# Reading a nanobody interface, variant by variant

The target was a DUF3168 domain-containing protein.

Target sequence: MIDVESQIYTPIAVALRETFPGIDVSGEYVKAPSAFPHVSIVEQDNYPTLEHLSTSDKEQFATLMYEVNVYSNKSTSKKSQCRNIMKVIDDLMYQRNFTRISLSPIPNLENASIYRLVARYRAETDGTNLYRR

Starting nanobody sequence: QVQLVESGGGLVQAGGSLRLSCAASGRTLSTVNVGWFRQAPGKEREFVAVVYSYDGDADYAHSVKGRFTISRDNAKNTVYLQMNSLKPEDTAVYYCAVLGPVDADDPYRYWGQGTQVTVSS

Co-folded model of the target and the binder:
Amino acid sequence: MIDVESQIYTPIAVALRETFPGIDVSGEYVKAPSAFPHVSIVEQDNYPTLEHLSTSDKEQFATLMYEVNVYSNKSTSKKSQCRNIMKVIDDLMYQRNFTRISLSPIPNLENASIYRLVARYRAETDGTNLYRR
Amino acid sequence: QVQLVESGGGLVQAGGSLRLSCAASGRTLSTVNVGWFRQAPGKEREFVAVVYSYDGDADYAHSVKGRFTISRDNAKNTVYLQMNSLKPEDTAVYYCAVLGPVDADDPYRYWGQGTQVTVSS
């Protein structure tokens, strides 16, 4: 069984903290972050891959899905800050054989000073390794 | 290989100013994040300031915000730290470092040898 915290979350969180001093990184979704910039890196689902599923192969492959949120409130550069952070995350996820499925800004209608980018990533696993589909 | 050399440290009275320089060879600094860190005796190395490569934006530790300014001179391949309104608490060895999305398996960044800043009361 792949240890997603040690193999996915922790290395990415460490790299972000080394690259962006003071960045706030969480393995759990935070509805209203109080420190910025903020990144959440959260596993969404872990399903058997239906294209490979059979009785003999049932537990060989699963789909791992991640949702990554990046928030910034930096007055004149919040969009640029979010994009620069997301570029680093995208490279780190690519190195771990994830494919980015989507990338979208999410408006914060309650607080326009906050800019939010959301990305979703997918990879397949055999319990030991990650594979790009 | 990248070599970073800090200079401009020295002894200064409280309220004074110093400008630190970080000159690089072996790498163009305009394409990487460059940070200043400091280490006082008996303490862990702490973040001071960073200038980012992608947009030239900067961030500062709370303790120095408003007093210190990081800047980059691409023509000289040099990053500066302008330190104003210095306090005795700013006394430390100051290091510059390349910070960036380098290999995630390399826990060491490129560091300079450091320059001493001493602020007397």
């Amino acid at each position: 069984m792949i240890d997603v915290e040690s193999q996915i979350y922790t290395p990415i969180a460490v790299a972000l903290r080394e690259t962006f001093p003071g960045i706030d990184v969480s393995g759990e979704y935070v509805k209203a972050p109080s420190a910025f910039p903020h990144v959440s890196i959260v596993e969404q689902d872990n399903y058997p891959t239906l294209e490979h599923l059979s009785t003999s192969d049932k537990e060989q492959f699963a789909t791992l899905m991640y949702e990554v949120n990046v928030y910034s409130n930096k007055s004149t550069s919040k969009k640029s800050q979010c994009r620069n952070i997301m570029k680093v995350i995208d490279d780190l996820m690519y190195q771990r054989n994830f494919t980015r499925i989507s990338l979208s800004p999410i408006p914060n209608l309650e607080n326009a000073s906050i800019y939010r980018l959301v990305a979703r990533y997918r990879a397949e696993t055999d319990g030991t390794n990650l594979y790009r589909r | 290989q990248v070599q970073l050399v800090e200079s401009g440290g020295g002894l200064v009275q409280a309220g004074g100013s110093l400008r630190l320089s970080c000159a690089a060879s072996g790498r163009t600094l305009s394409t990487v994040n460059v940070g200043w860190f400091r280490q006082a005796p008996g303490k862990e190395r702490e973040f001071v300031a960073v200038v980012y490569s992608y947009d030239g934006d900067a961030d500062y530790a709370h303790s120095v915000k408003g007093r210190f300014t990081i800047s980059r001179d691409n023509a000289k391949n040099t990053v500066y730290l302008q330190m104003n309104s210095l306090k005795p608490e700013d006394t430390a060895v100051y290091y510059c470092a390349v910070l960036g999305p380098v290999d995630a398996d390399d826990p060491y960044r490129y560091w300079g040898q450091g320059t001493q800043v001493t602020v007397s009361s």

All structures and binding outcomes here were predicted by computation, and none was checked by experiment.

## CDR3 and CDR2 at the target surface

The first variant combined L99R and P101F in the binder's CDR3 (numbering is sequential along each chain) and was predicted to bind far worse than the starting design. L99 had rested against target P21, while P101 had only grazed target T19 and V88. With larger side chains at both positions, the nanobody could not be placed reliably. Crowding was a plausible cause, but neither mutation could be blamed alone. The starting design remained the parent sequence, the best so far and the basis for the next variant.

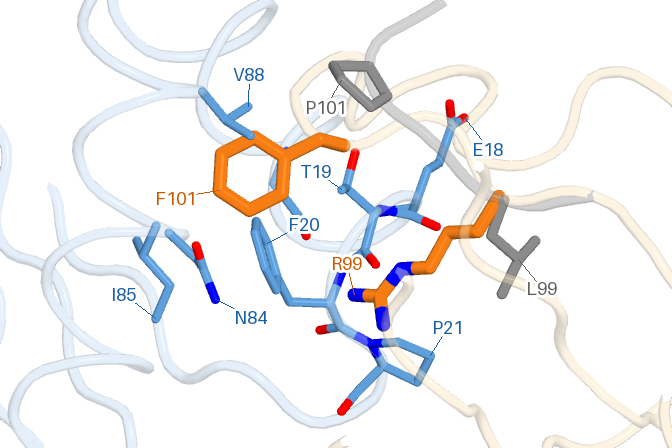
L99R and P101F laid onto the parent's pose near target T19, P21 and V88, with old side chains in gray, new ones in orange and target residues in blue. Only one of the repeated predictions is pictured each time, with dashes for its possible hydrogen bonds; only those that persist from model to model count as bonds in the text.

D55E in CDR2, together with P107I in CDR3, was predicted to improve binding. The longer E55 kept the hydrogen bond to target S80. P107 had made no consistent contact, whereas I107 lay against target L92, a natural pairing of hydrophobic side chains. Binder Y54 also gained packing against target S80, and binder A104 met target Q95 through packing and a backbone hydrogen bond. The added contacts may have explained the gain, and both mutations entered the parent sequence.

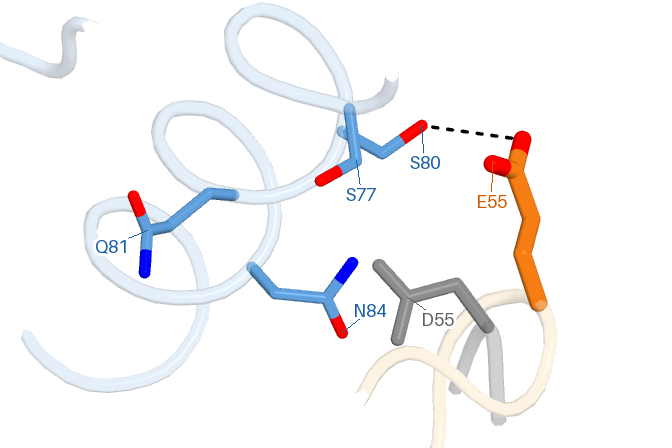
D55E beside target S77, S80, Q81 and N84.

The CDR2 mutation A58P gave a poorer predicted binder and was dropped. The backbone of A58 had hydrogen-bonded to target K74, which the proline merely brushed. Binder D57 found new hydrogen bonds to target K74 and T76 but lost its salt bridge and packing with K74, and binder Y52 came away from target F20. Proline lacks an amide hydrogen and restricts the backbone, so it probably disturbed the way this stretch met the lysine.

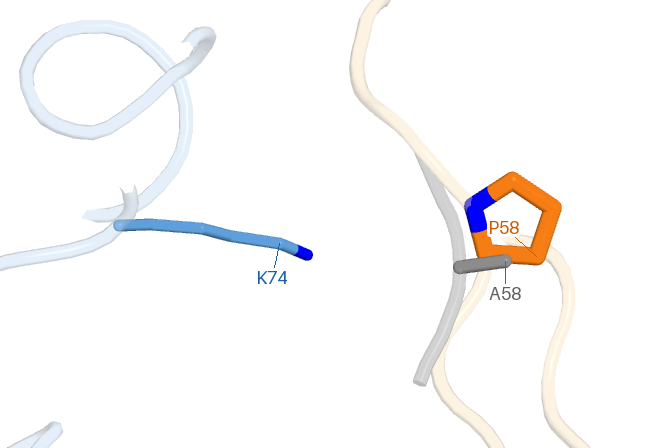
A58P next to target K74.

A variant carrying the reversion E55D along with L99N and P101L was far inferior by the score. In the parent sequence, E55 bonded to target S80, L99 touched target T19 and P21, and P101 touched target T19 and V88. The variant yielded no dependable model of the complex, so its contacts could not show whether one mutation or the combination was responsible. The parent sequence stayed as it was.

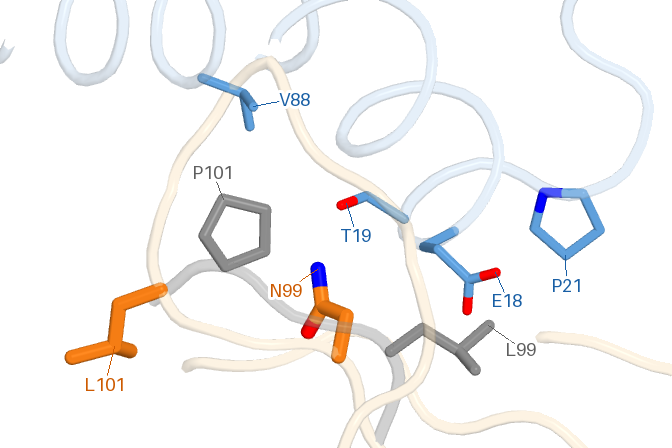
L99N and P101L overlaid on the parent's pose, with target E18, T19, P21 and V88.

## CDR2 and the target helix around S80 and N84

Y52G, Y54W and A104V together were predicted to impair binding severely and were not kept. Binder Y52 had leaned on target F20, Y54 had lain along target S80, Q81 and N84, and A104 had met target Q95. No convincing binding arrangement emerged for the variant. Glycine removed an aromatic ring, while tryptophan and valine added bulk, and any of these could have spoiled the fit.

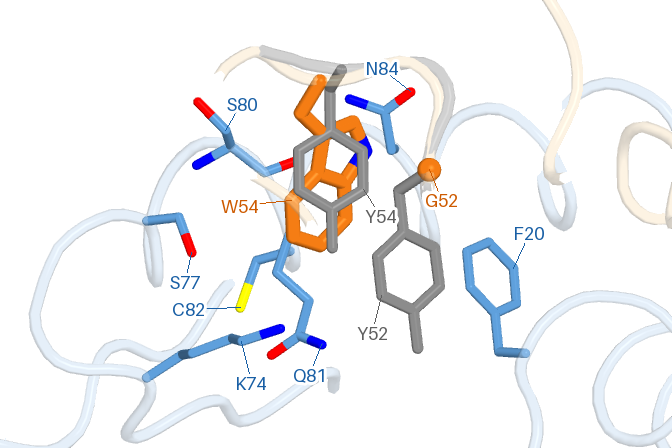
Y52G and Y54W placed on the parent's pose among target F20, S80, Q81 and N84.

Y54N alone was predicted to bind far worse, leaving the parent sequence unchanged. Without the tyrosine's packing against target S80, Q81 and N84, the nanobody had no well-defined position. Because this was a single mutation, the loss could be assigned to position 54. Asparagine can form hydrogen bonds, but it was probably too small to replace a broad ring lying against a helix.

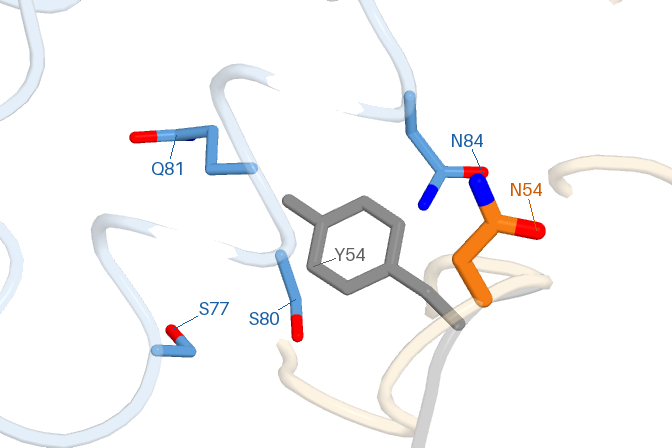
Y54N superimposed on the parent's pose beside target S77, S80, Q81 and N84.

Combining Y54N with L99R and I107V also produced a much poorer predicted binder, which was discarded. The mutations altered the residues facing the target's S80 region, its T19 and P21, and its L92, respectively, and the resulting complex was too uncertain to read. Since Y54N had caused a large loss by itself, this variant said little about the other two mutations, except that they did not rescue it.

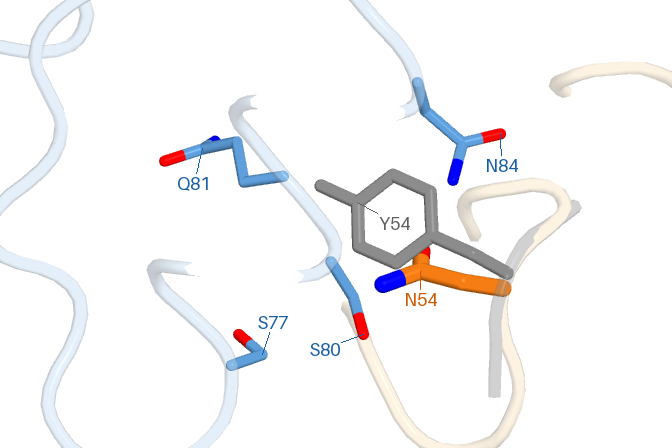
Y54N from the triple variant, laid onto the parent's pose near target S80, Q81 and N84.

With V32L in CDR1 and D57S in CDR2, the nanobody was inferior by the score. Position 32 made no lasting contact as either residue. D57 had packed and formed a salt bridge with target K74 while hydrogen-bonding to target S77, whereas S57 bonded to target S80 and N84. Binder Y54 moved from target S80 and Q81 to R83 and K87, and binder N33 lost its bond to the backbone of target T19. Neutral hydrogen bonds may have been a poor exchange for the charge pair, although D57S was not tested alone. Neither mutation was retained.

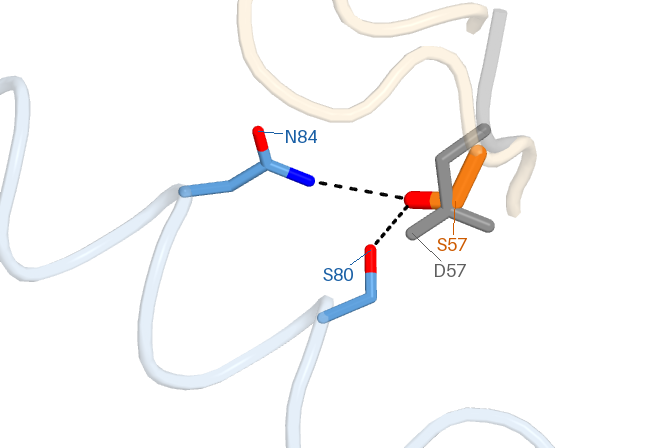
D57S near target S80 and N84, with the parent laid onto the variant's pose.

The variant with Y52H, Y54K and I107E was predicted to bind much worse and was set aside. The original residues had packed against target F20, the S80 to N84 stretch and L92, respectively, and their replacements gave no trustworthy complex. All three mutations put more polar or charged groups at packing sites, where shedding water would probably have been costly.

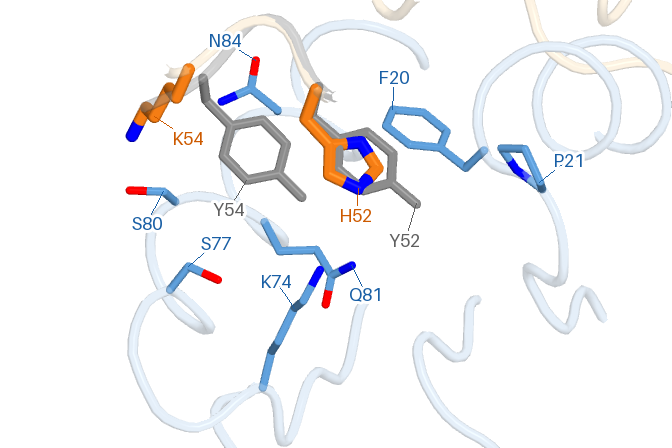
Y52H and Y54K mapped onto the parent's pose, with target F20, S80, Q81 and N84.

## Contacts around target K74, Q95 and T19

A58W with A104S left predicted binding about the same, so the parent sequence was kept. W58 preserved the backbone hydrogen bond to target K74 despite its size, suggesting that the main chain mattered more here than the side chain. S104 gave up the alanine's contacts with target Q95, and binder P101 lost its packing against target T19, with little apparent net cost.

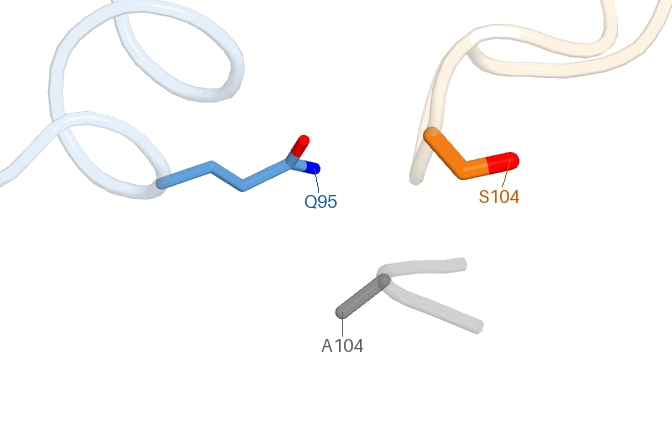
A104S and target Q95, with the parent overlaid on the variant's pose.

N33Y in CDR1 and P101V in CDR3 made a far poorer predicted binder and went no further. N33 had hydrogen-bonded to the backbone of target T19, and P101 had sat against target T19 and V88. The variant could not be positioned with confidence. A tyrosine may have been too large for the asparagine's place, but its effect could not be separated from the valine's.

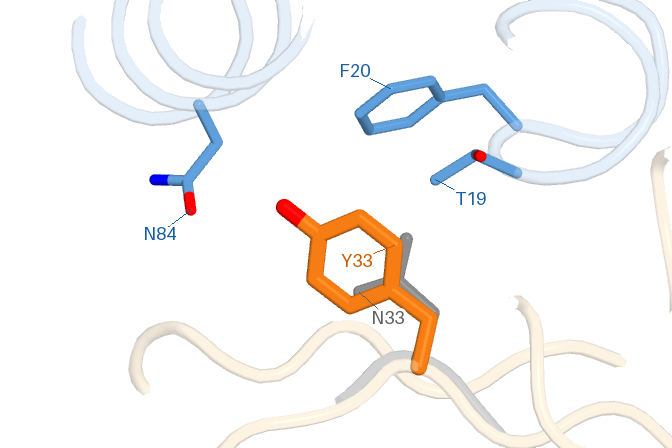
N33Y laid onto the parent's pose near target T19, F20 and N84.

## CDR3 between target E18 and R96

The CDR3 mutations P101L, D105G and Y108R were together superior by the score, and all joined the parent sequence. The contacts did not explain this result. L101 lost the proline's packing against target T19 and V88, G105 only skimmed target Q95 as D105 had, and position 108 had no stable contact before or after. Binder A104 also lost its hold on target Q95. A change in the loop's flexibility or charge was one possible reason.

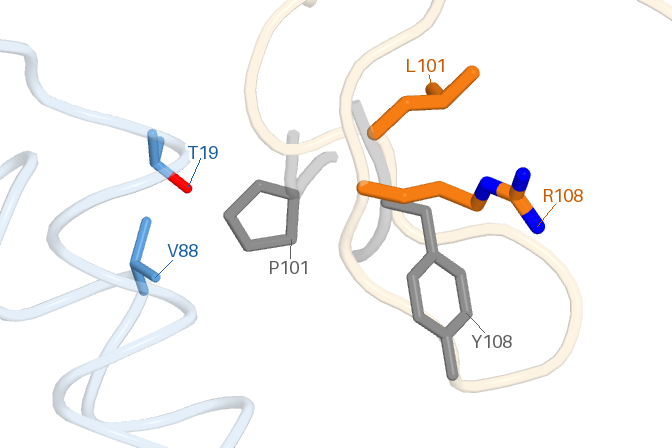
P101L and Y108R, shown with target T19 and V88.

A58T in CDR2 and R109W in CDR3 were predicted to improve binding, and both were carried forward. T58 kept the backbone hydrogen bond to target K74. R109 had packed and formed a salt bridge with target E18 and bonded to the backbones of target R17 and E18, of which W109 kept only the E18 backbone bond.

The nanobody also shifted on the target. Binder Y52 gained packing against target N84, and binder Y54 traded target Q81 for R83 while adding a backbone hydrogen bond to N84. Binder N33 and V50 lost their contacts with target T19 and P21, respectively. The benefit may have come from this reseating of CDR2, though neither mutation could be credited separately.

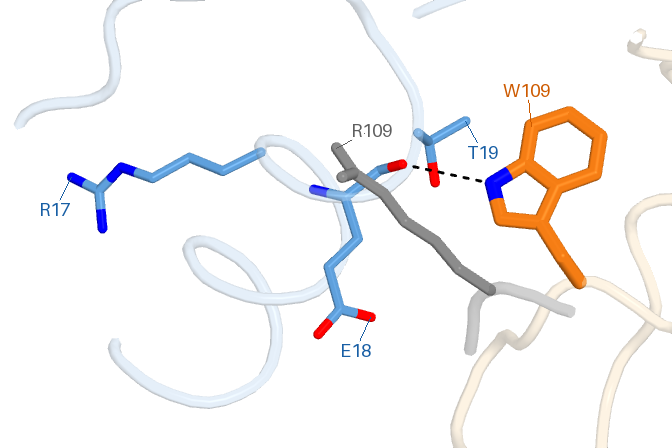
R109W beside target R17, E18 and T19.

V102L made no appreciable difference to predicted binding and was not adopted. V102 had no persistent contact in the parent sequence, and the longer leucine only just reached target Q95. Binder G105 gained a backbone hydrogen bond to that glutamine, without evident benefit.

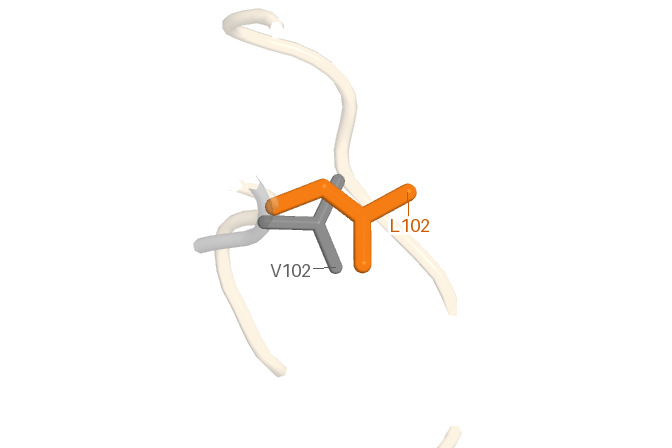
V102L, with no target residue close enough to be drawn.

Pairing L101F with the reversion G105D was predicted to impair binding. In the current parent sequence, L101 packed against target D91, and the phenylalanine extended this contact to target Q95. However, the backbone hydrogen bond from G105 to target R96 gave way to a glancing contact, and D105 formed no salt bridge with the arginine. Glycine may have allowed a backbone shape that aspartate disfavored, or the larger ring may have displaced the loop. Both mutations were dropped.

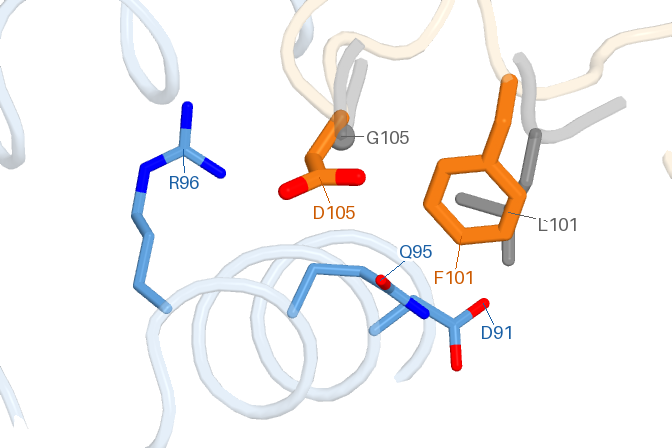
L101F and G105D near target D91, Q95 and R96.

L99N on its own was predicted to bind better and was kept. L99 had packed against target T19, and N99 retained that packing while adding a hydrogen bond to the same residue. Asparagine is close to leucine in size, and its amide probably suited the partly polar threonine. Both L99N and P101L had earlier appeared, with E55D, in a far poorer predicted binder, so a failed combination had not ruled out its members in another background.

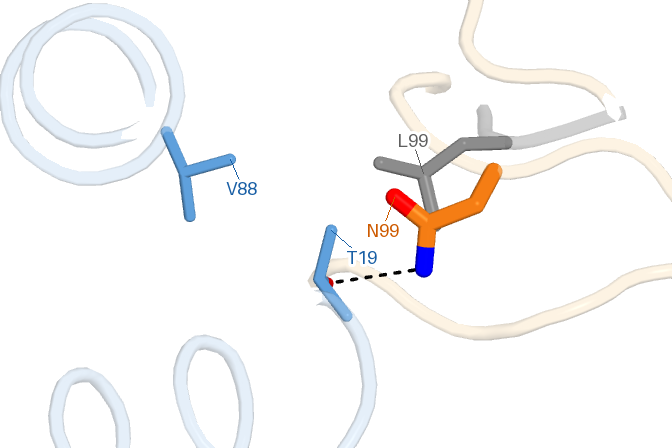
L99N with target T19 and V88.

## The interface as a whole

The L99N variant was the best design overall and was predicted to bind far better than the start, with a confidently modelled interface. It carried D55E, A58T, L99N, P101L, D105G, P107I, Y108R and R109W.

Final sequence: QVQLVESGGGLVQAGGSLRLSCAASGRTLSTVNVGWFRQAPGKEREFVAVVYSYEGDTDYAHSVKGRFTISRDNAKNTVYLQMNSLKPEDTAVYYCAVNGLVDAGDIRWYWGQGTQVTVSS

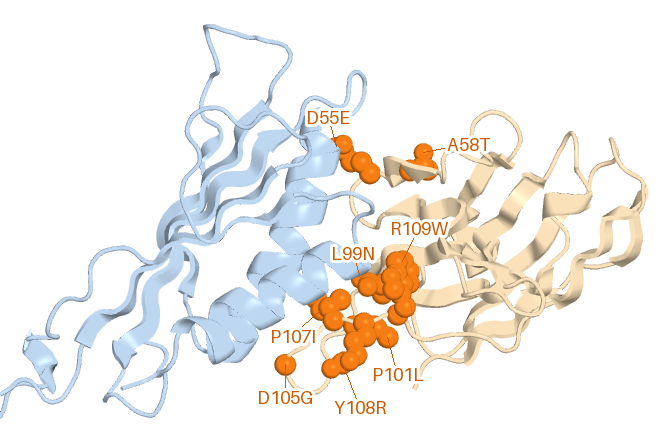
The final complex, with the target in pale blue, the binder in pale orange and side chains that differ from the start as orange spheres.

In CDR2, the predictions favored aromatic packing flanked by acidic residues. The clearest case was binder Y54, lying against target S80 and R83 with a backbone bond to N84, while binder Y52 spanned target T19, F20 and N84. Binder D57 and D59 formed salt bridges with target K74, and E55 bonded to target S80. Position 58 accepted alanine, tryptophan or threonine, all of which kept the backbone bond to target K74. Framework residue F47, never varied, covered target P21.

In CDR3, the predictions favored a compact hydrogen-bonding side chain at 99, facing target T19. With less certainty, because they arrived alongside other mutations, they also favored a hydrophobic residue at 107 against target V88 and L92, glycine at 105 beside target R96, and tryptophan at 109 over target E18 and T19. Binder V102 completed this surface against target D91 and Q95.

The changes most clearly predicted to impair binding were proline at 58 and asparagine in place of the ring at 54. Combinations that removed the tyrosine at 52 or the charge at 57, or introduced tyrosine at 33, arginine at 99 or phenylalanine at 101, were also disfavored, although those mutations were never tested alone.